The surface this antibody covers is made largely of loops and short stretches of helix, where charged side chains lie beside a nonpolar patch of leucine and proline. It belongs to dihydrofolate reductase from a Betaproteobacteria bacterium.

The target sequence is: MTAASVVLVAALARNRVIGLNNDMPWHLPEDLRHFRQITSGHKVVMGRKTFEAILQALGKPLPQRENVVLTRAEGFHHPGCSVVHSLSQALQPSSSHPGPVLVIGGGEIYAQCLPLADALWLTEIDAEFTGDAWFPAFDPAQWQETSRQAHRSASNDLPYAFVEYRRKAGGAS

The starting binder is an antibody Fv: VH: QVQLQESGPGLVAPSQSLSITCTVSGFSLTSYGVNWVRQPPGKGLEWLGMIDSDDDKYYNSALKSRLSISKDNSKSQVFLKMNSLHTDDTARYYCARDGFSYIDYWGQGTTVTVSS VL: DIVLTQSPASLSASVGETVTITCRASGNIEIELAWYQQKQGKSPQLLVYYASLLADGVPSRFSGSGSGTQYSLKINSLQPDDFGSYYCQHGQPKFTFGGGTKLEIK

Computed backbone of the complex, before any changes:
Amino acid sequence: MTAASVVLVAALARNRVIGLNNDMPWHLPEDLRHFRQITSGHKVVMGRKTFEAILQALGKPLPQRENVVLTRAEGFHHPGCSVVHSLSQALQPSSSHPGPVLVIGGGEIYAQCLPLADALWLTEIDAEFTGDAWFPAFDPAQWQETSRQAHRSASNDLPYAFVEYRRKAGGAS
Amino acid sequence: QVQLQESGPGLVAPSQSLSITCTVSGFSLTSYGVNWVRQPPGKGLEWLGMIDSDDDKYYNSALKSRLSISKDNSKSQVFLKMNSLHTDDTARYYCARDGFSYIDYWGQGTTVTVSS
Amino acid sequence: DIVLTQSPASLSASVGETVTITCRASGNIEIELAWYQQKQGKSPQLLVYYASLLADGVPSRFSGSGSGTQYSLKINSLQPDDFGSYYCQHGQPKFTFGGGTKLEIK
Repeated sequence: MTAASVVLVAALARNRVIGLNNDMPWHLPEDLRHFRQITSGHKVVMGRKTFEAILQALGKPLPQRENVVLTRAEGFHHPGCSVVHSLSQALQPSSSHPGPVLVIGGGEIYAQCLPLADALWLTEIDAEFTGDAWFPAFDPAQWQETSRQAHRSASNDLPYAFVEYRRKAGGAS
Repeated sequence: QVQLQESGPGLVAPSQSLSITCTVSGFSLTSYGVNWVRQPPGKGLEWLGMIDSDDDKYYNSALKSRLSISKDNSKSQVFLKMNSLHTDDTARYYCARDGFSYIDYWGQGTTVTVSS
Repeated sequence: DIVLTQSPASLSASVGETVTITCRASGNIEIELAWYQQKQGKSPQLLVYYASLLADGVPSRFSGSGSGTQYSLKINSLQPDDFGSYYCQHGQPKFTFGGGTKLEIK
């Protein structure tokens, strides 16, 4: 089997919340800048609700990225994205955007792609939030932390870290 | 621990309706969809339909006119309704967690017998 | 719609043998294929997804392979717990199952 390098990119609270009412429950502009920096030039894979939230917030798809929407809905289309209906199509390497395929949410899409992911690029927010969407639990026995850069937000003193994990070879699941 | 548990009527008369409840735990219905699958005695598996985390619903084309799937996220319950039952609808009915292109966790199933 | 044809429909084998079950798709399914084991009186359980990835906790003596329209599940060194029924499944956009293969002890 041939697969591209697959990376999940997410910001999550200590209790793994990633969203509330199709929005983030925190204010963290440092993460929005970080997200743009690490995802620009890549193929990004998302669910339909995440794509719609981006359209609502920006008025357009994510610029400088190949936007791919993975959905079961056969009638969904938008000129600013490619629509696919299978994980294999979603995770295929891009001919126009080299490097890893980045999975950017939401919770269902993270959960479906986690078994196929080679790495996790997370923003871990060291606080708990009420939410209605979660990042899937991942087994620390299967994942090795390879980088951690701790910060506090200049705007609200919220503690967070940019963290990279890689999948361990041969781990039990 | 991810668990799914079906609860159904056991015995139903032909031409009546079937209602089965799937109660889930260890995951949220806002994060994962749920599939319905049935298995007639001594026979193979037949997919009935599913409801996803976004409340979109998909049905087996041959059965679509008789099926309705719904859910209550706050109660962690998914509901299957099938109308106009025939004796051929006798089967073990499963609910199962959606993995988009596969099913990763299955309930124990509940047997429904359609007989006069 | 995709139709999956499993063969054989039934198979007898002894503990310690190696067996192969096949699943043929009516069109190219690009490795979007899963395998399930169902022991007598139990629910199905996922063995393999994406044609060749083992589900958590599945022993390495199980292996899946294939591409395009032809797929196989191989079980090396059969154990007593391996006897039961096996189903292939494709899920794009609607799920469909193969007819099943019953693996019986010889």

Binder residues are marked HC for the heavy chain or LC for the light chain, and unmarked residues belong to the target. Numbering is sequential along each chain and follows no antibody scheme. Every structure here, and every verdict on whether a mutation strengthens, weakens or maintains binding, comes from computation rather than measurement. Each candidate is built on the best design so far, the parent, and compared with it.

What happens when an acidic side chain is shortened by one carbon, as in LC E32D? The original glutamate, in CDR-L1, rests against S88 and hydrogen bonds to its side chain and to the backbone of L87 and S88.

Predicted affinity increases, and this candidate becomes the parent. The aspartate keeps only the bond to the S88 side chain, and HC F100 loses touch with H85 and S86. However, LC E30 now meets S88, LC I31 meets L116 and LC Y50 meets P115. The shorter side chain may let its neighbors settle closer to the target.

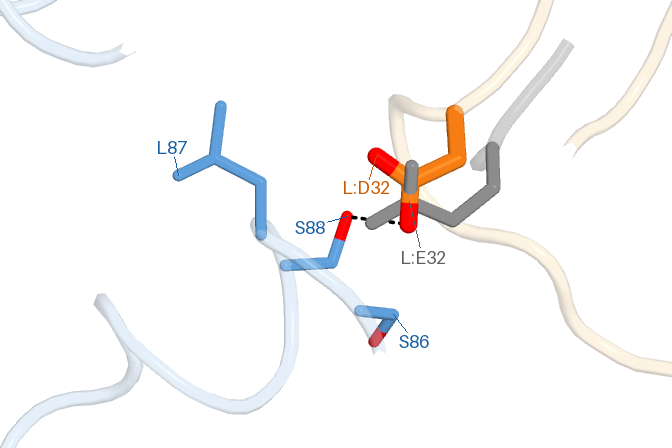
LC E32D is shown with the old side chain in gray, the new one in orange and target residues S86, L87 and S88 in blue. Only one of the repeated predictions is pictured each time, with dashes for its possible hydrogen bonds; only those that persist from model to model count as bonds in the text.

Does the proline ring in CDR-L3 matter? LC P93A replaces a residue that only grazes R72 and E74 in the parent.

Predicted affinity is essentially unchanged, so the parent stays. The alanine lies against E74, while LC I31 slips off L116. These changes may offset each other, and the ring itself seems dispensable.

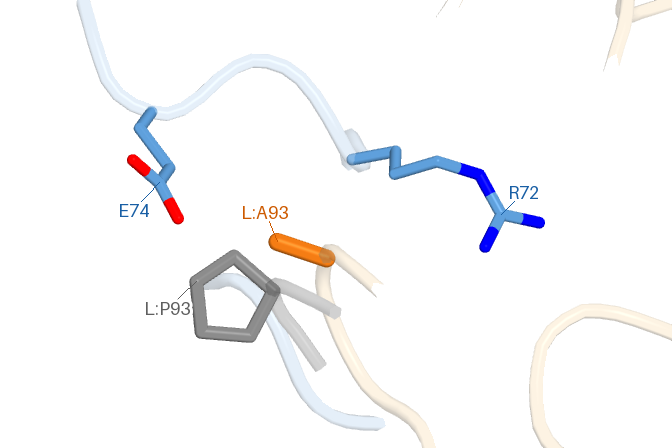
LC P93A is shown with target residues R72 and E74.

How does a candidate fare with both HC Y58R and LC L53T? The tyrosine, in CDR-H2, lies against R72 and A73, and the leucine, in CDR-L2, against P115.

The pair underperforms in silico and is dropped. The arginine forms a salt bridge with E74 and a hydrogen bond to the R72 backbone, and nearby HC aspartates gain contacts with R48, K49 and A73. Meanwhile, the threonine finds no lasting partner and LC I31 leaves L116. Lost nonpolar packing may outweigh the polar gains, though neither mutation can be blamed alone.

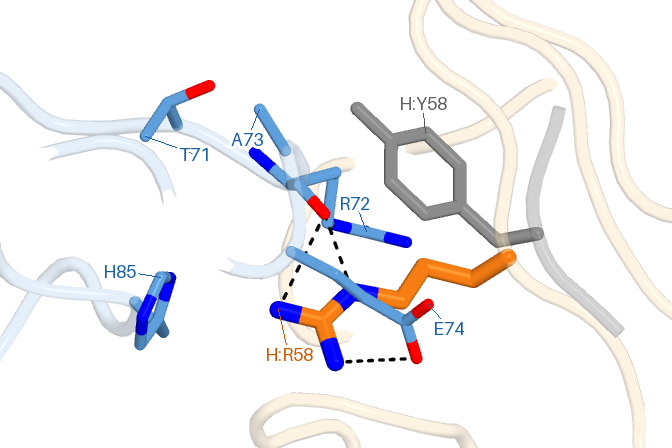
HC Y58R is shown with target residues T71, R72, A73, E74 and H85.

What about HC F100D together with LC D32E, which restores the original glutamate? The phenylalanine, in CDR-H3, nestles among L70, T71, R72 and Q112, with its backbone hydrogen bonded to R72. The LC aspartate bonds to S88.

The calculation strongly disfavors this candidate. It yields no reliable model of the complex, so new contacts cannot be described. Placing a charge where an aromatic ring was enclosed is probably costly, but the reversal of the earlier LC gain may contribute too.

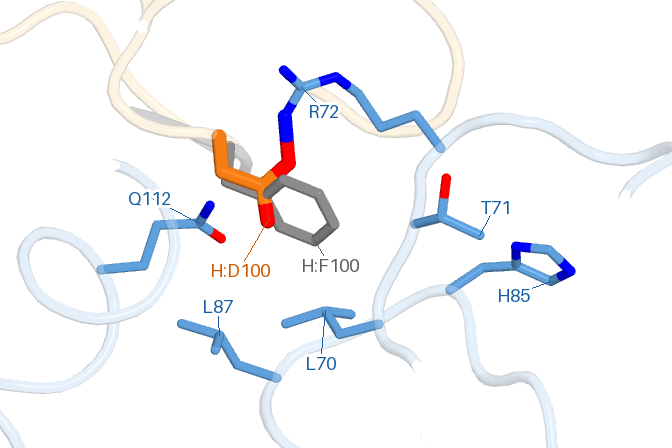
HC F100D is shown with target residues L70, T71, R72, H85, L87 and Q112.

How does the interface respond to a positive charge in CDR-L2? LC L53K replaces the leucine that sits against P115.

Predicted affinity decreases sharply, and the parent is kept. The lysine touches L116 instead of P115, and LC I31 loses its own contact with L116. Both threonine and lysine give up P115, which suggests that this nonpolar patch is best covered by a nonpolar side chain.

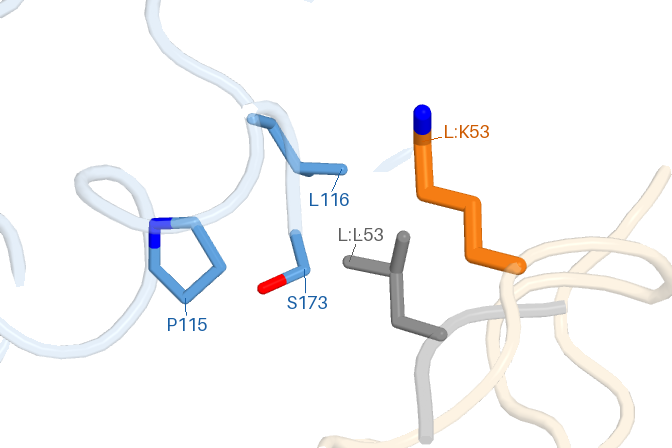
LC L53K is shown with target residues P115, L116 and S173.

What follows if a tyrosine in the same loop becomes glutamine, in LC Y50Q? The tyrosine spans L87, P115 and L116 and hydrogen bonds to the backbone of Q112.

This mutation is predicted to diminish binding greatly and is not kept. The glutamine merely brushes L87, and packing by LC E30, LC I31 and LC L53 also falls away, although LC E30 gains a backbone hydrogen bond to S88. The broad ring seems to organize this part of the interface in a way that a flexible amide cannot.

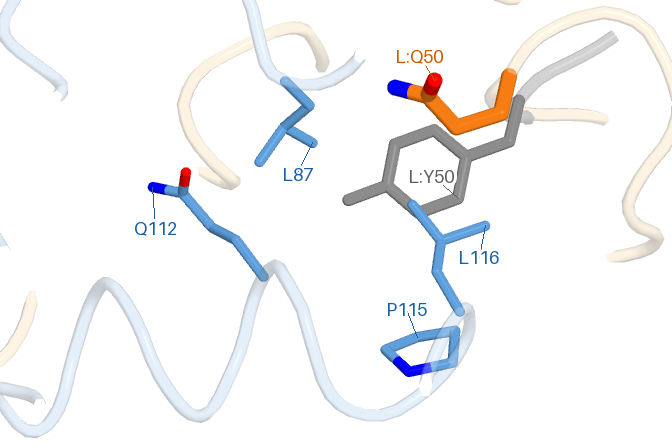
LC Y50Q is shown with target residues L87, Q112, P115 and L116.

And if a tyrosine in CDR-H1 is exchanged for an amide? HC Y32N removes a ring that has only a glancing contact with A111.

The candidate outperforms the parent in silico and takes its place. The asparagine makes an equally faint contact with E108, and the rest of the interface stays as it was. The contacts do not explain the gain.

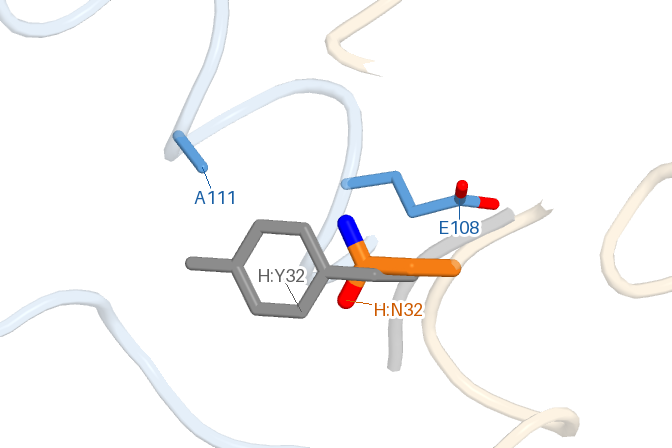
HC Y32N is shown with target residues E108 and A111.

What do HC S31K and HC M50Q do together? The serine, in CDR-H1, lightly touches E108 and D132, while the methionine, in CDR-H2, leans on R72.

Predicted affinity decreases, and neither mutation is carried forward. Despite the nearby acids, the lysine makes no stable contact. The glutamine hydrogen bonds to R72 in place of the methionine's packing, and LC P93 loses contact with E74. Either an unpaired charge or poorer packing around R72 could be responsible.

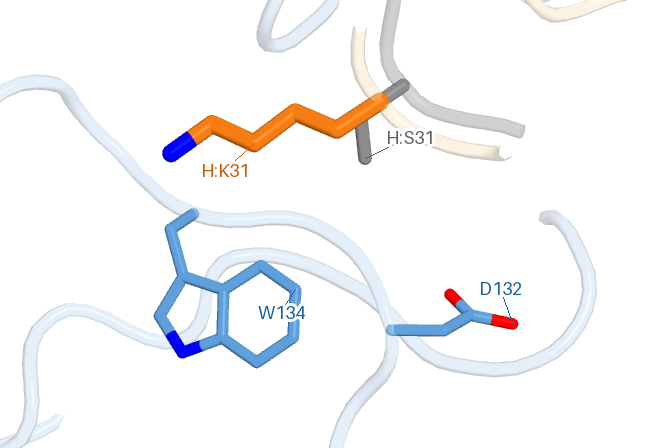
HC S31K is shown with target residues D132 and W134.

What comes of two conservative mutations, HC D52E and LC I29V? The aspartate, in CDR-H2, just reaches R72, and the isoleucine, in CDR-L1, has no consistent contact with the target.

This pair is favored by the calculation, and both mutations pass into the new parent. The glutamate lies along R72 and forms a salt bridge with it, while the valine remains uninvolved. Elsewhere, HC D54 loses a salt bridge with K49 and LC I31 parts from L116. The longer reach toward R72 is a plausible cause, although neither mutation is tested alone.

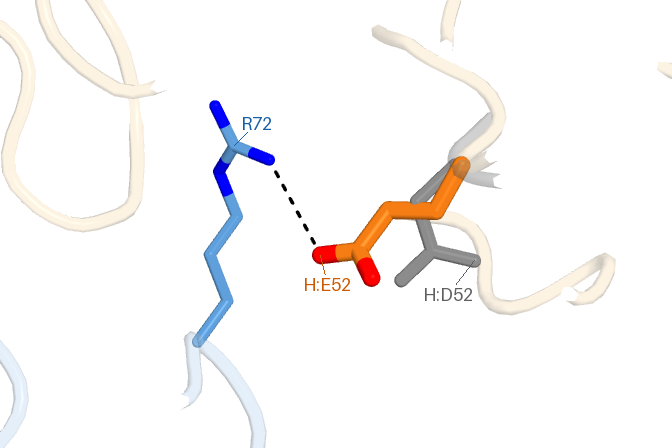
HC D52E is shown with target residue R72.

How does a branched, nonpolar side chain do in CDR-H1? HC S31I replaces the serine, which in this parent skims E108, D132 and W134.

It underperforms in silico, so the serine stays. The isoleucine presses against W134 and no contact is lost elsewhere, leaving no obvious explanation. Taken with the lysine candidate, the result hints that this position suits a small residue.

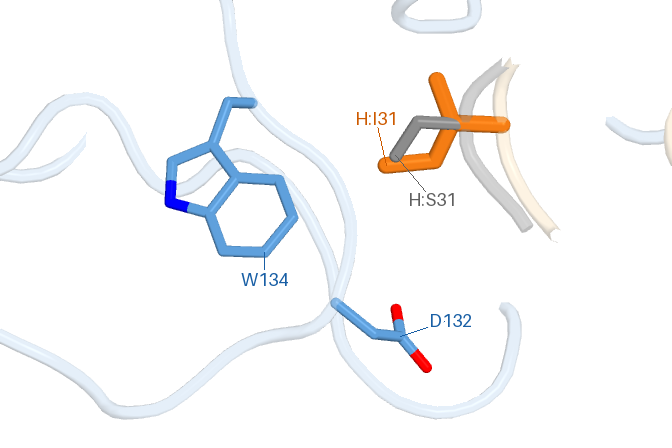
HC S31I is shown with target residues D132 and W134.

What if one ring loses a hydroxyl and another gains one, through LC Y50F and LC F95Y? The tyrosine still covers L87, P115 and L116 and bonds to the Q112 backbone. The phenylalanine, in CDR-L3, is in marginal contact with R72.

Predicted affinity decreases steeply, and the candidate is set aside. The binder cannot be placed on the target with confidence. Phenylalanine cannot make the hydroxyl's hydrogen bond at LC position 50, and a new hydroxyl at LC position 95 might crowd the surroundings of R72, but these possibilities cannot be separated.

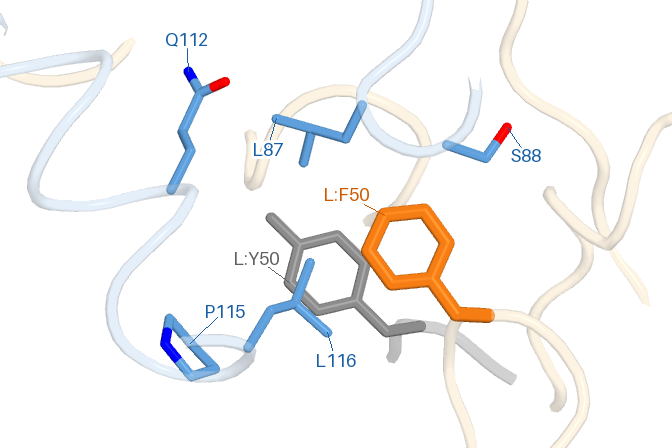
LC Y50F is shown with target residues L87, S88, Q112, P115 and L116.

What does added bulk do in CDR-H3? HC G99L replaces a glycine that scarcely meets Q112.

The candidate performs on a par with the parent in silico and is not adopted. The leucine makes the same faint contact, and neighboring HC F100 picks up H85. There appears to be room for a side chain here, but little for it to grip.

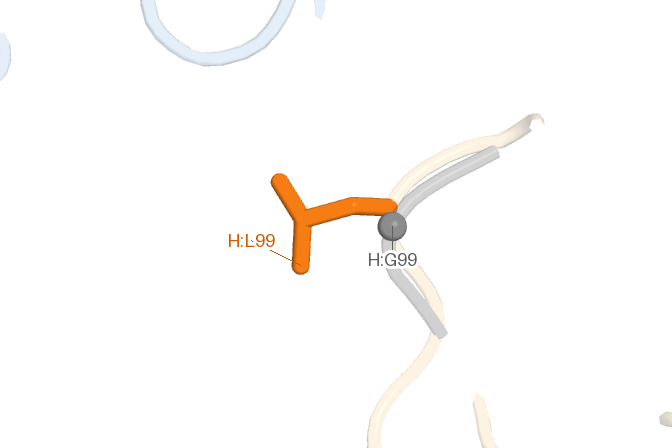
HC G99L is shown with no target residue close enough to be drawn.

What about removing a side chain altogether, as in LC E30G? This CDR-L1 glutamate rests on S88 and hydrogen bonds to it.

The calculation has no clear preference, so the parent stands. The glycine hardly reaches S88, but LC I31 regains L116, perhaps making up for the lost hydrogen bond.

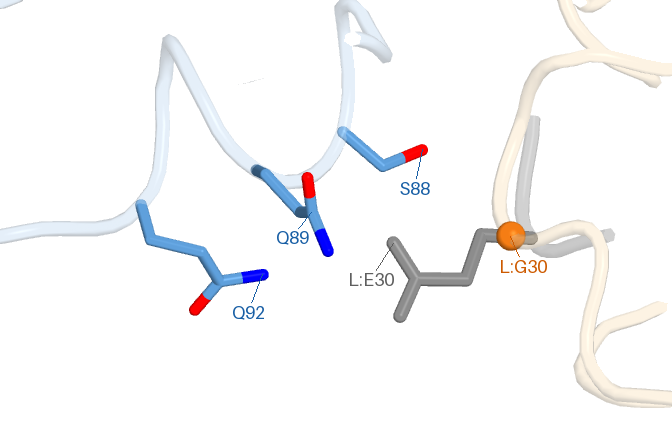
LC E30G is shown with target residues S88, Q89 and Q92.

How does LC E30G behave when joined by LC Q92S? In the parent, the glutamate still holds S88, and the glutamine, in CDR-L3, lies against H85 and S86.

Together they are predicted to boost binding, and both are kept. The serine retains S86 and hydrogen bonds to the H85 backbone, while the glycine again only grazes S88. HC F100 gains H85, LC I31 regains L116, and LC D32 adds a bond to the S88 backbone. Since LC E30G alone is neutral on the same parent, the gain points to LC Q92S, by itself or in concert with the glycine. Smaller side chains may let these loops approach the target's backbone more closely.

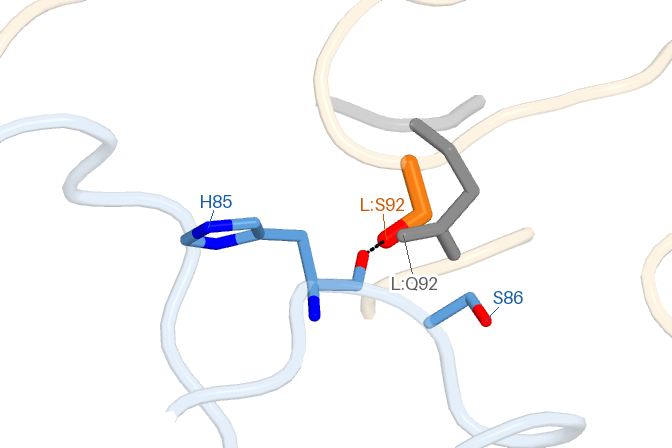
LC Q92S is shown with target residues H85 and S86.

That candidate is the best overall, and it far outperforms the starting design in silico. It carries HC Y32N, HC D52E, LC I29V, LC E30G, LC E32D and LC Q92S, and its interface is modelled with confidence.

Its sequence is: VH: QVQLQESGPGLVAPSQSLSITCTVSGFSLTSNGVNWVRQPPGKGLEWLGMIESDDDKYYNSALKSRLSISKDNSKSQVFLKMNSLHTDDTARYYCARDGFSYIDYWGQGTTVTVSS VL: DIVLTQSPASLSASVGETVTITCRASGNVGIDLAWYQQKQGKSPQLLVYYASLLADGVPSRFSGSGSGTQYSLKINSLQPDDFGSYYCQHGSPKFTFGGGTKLEIK

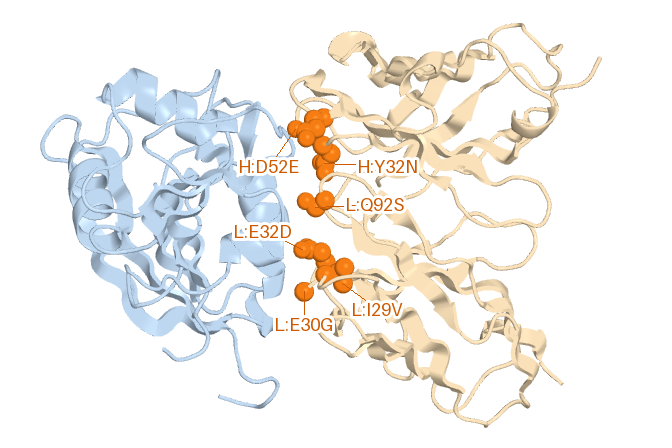
The final complex is shown with the target in pale blue, the binder in pale orange and the side chains that differ from the start as orange spheres.

So what does this target want from a binder? The predictions favor surrounding R72 with both charge and packing: acids at HC E52 and HC D98, and nonpolar surface from HC M50, HC Y58 and HC F100, whose ring also reaches L70, H85 and Q112. Over L87, P115 and L116, they favor a tyrosine at LC position 50, bonded to the Q112 backbone, and a nonpolar residue such as leucine at LC position 53. Along H85 to S88, they favor short hydrogen-bonding side chains, as in LC D32 and LC S92.

The predictions argue against replacing the ring or the leucine over the nonpolar patch with polar or charged residues, against bulk at HC position 31, and probably against a charge in place of HC F100. They also caution against adding contacts for their own sake, since a candidate can gain a salt bridge or a packing partner and still lose predicted affinity.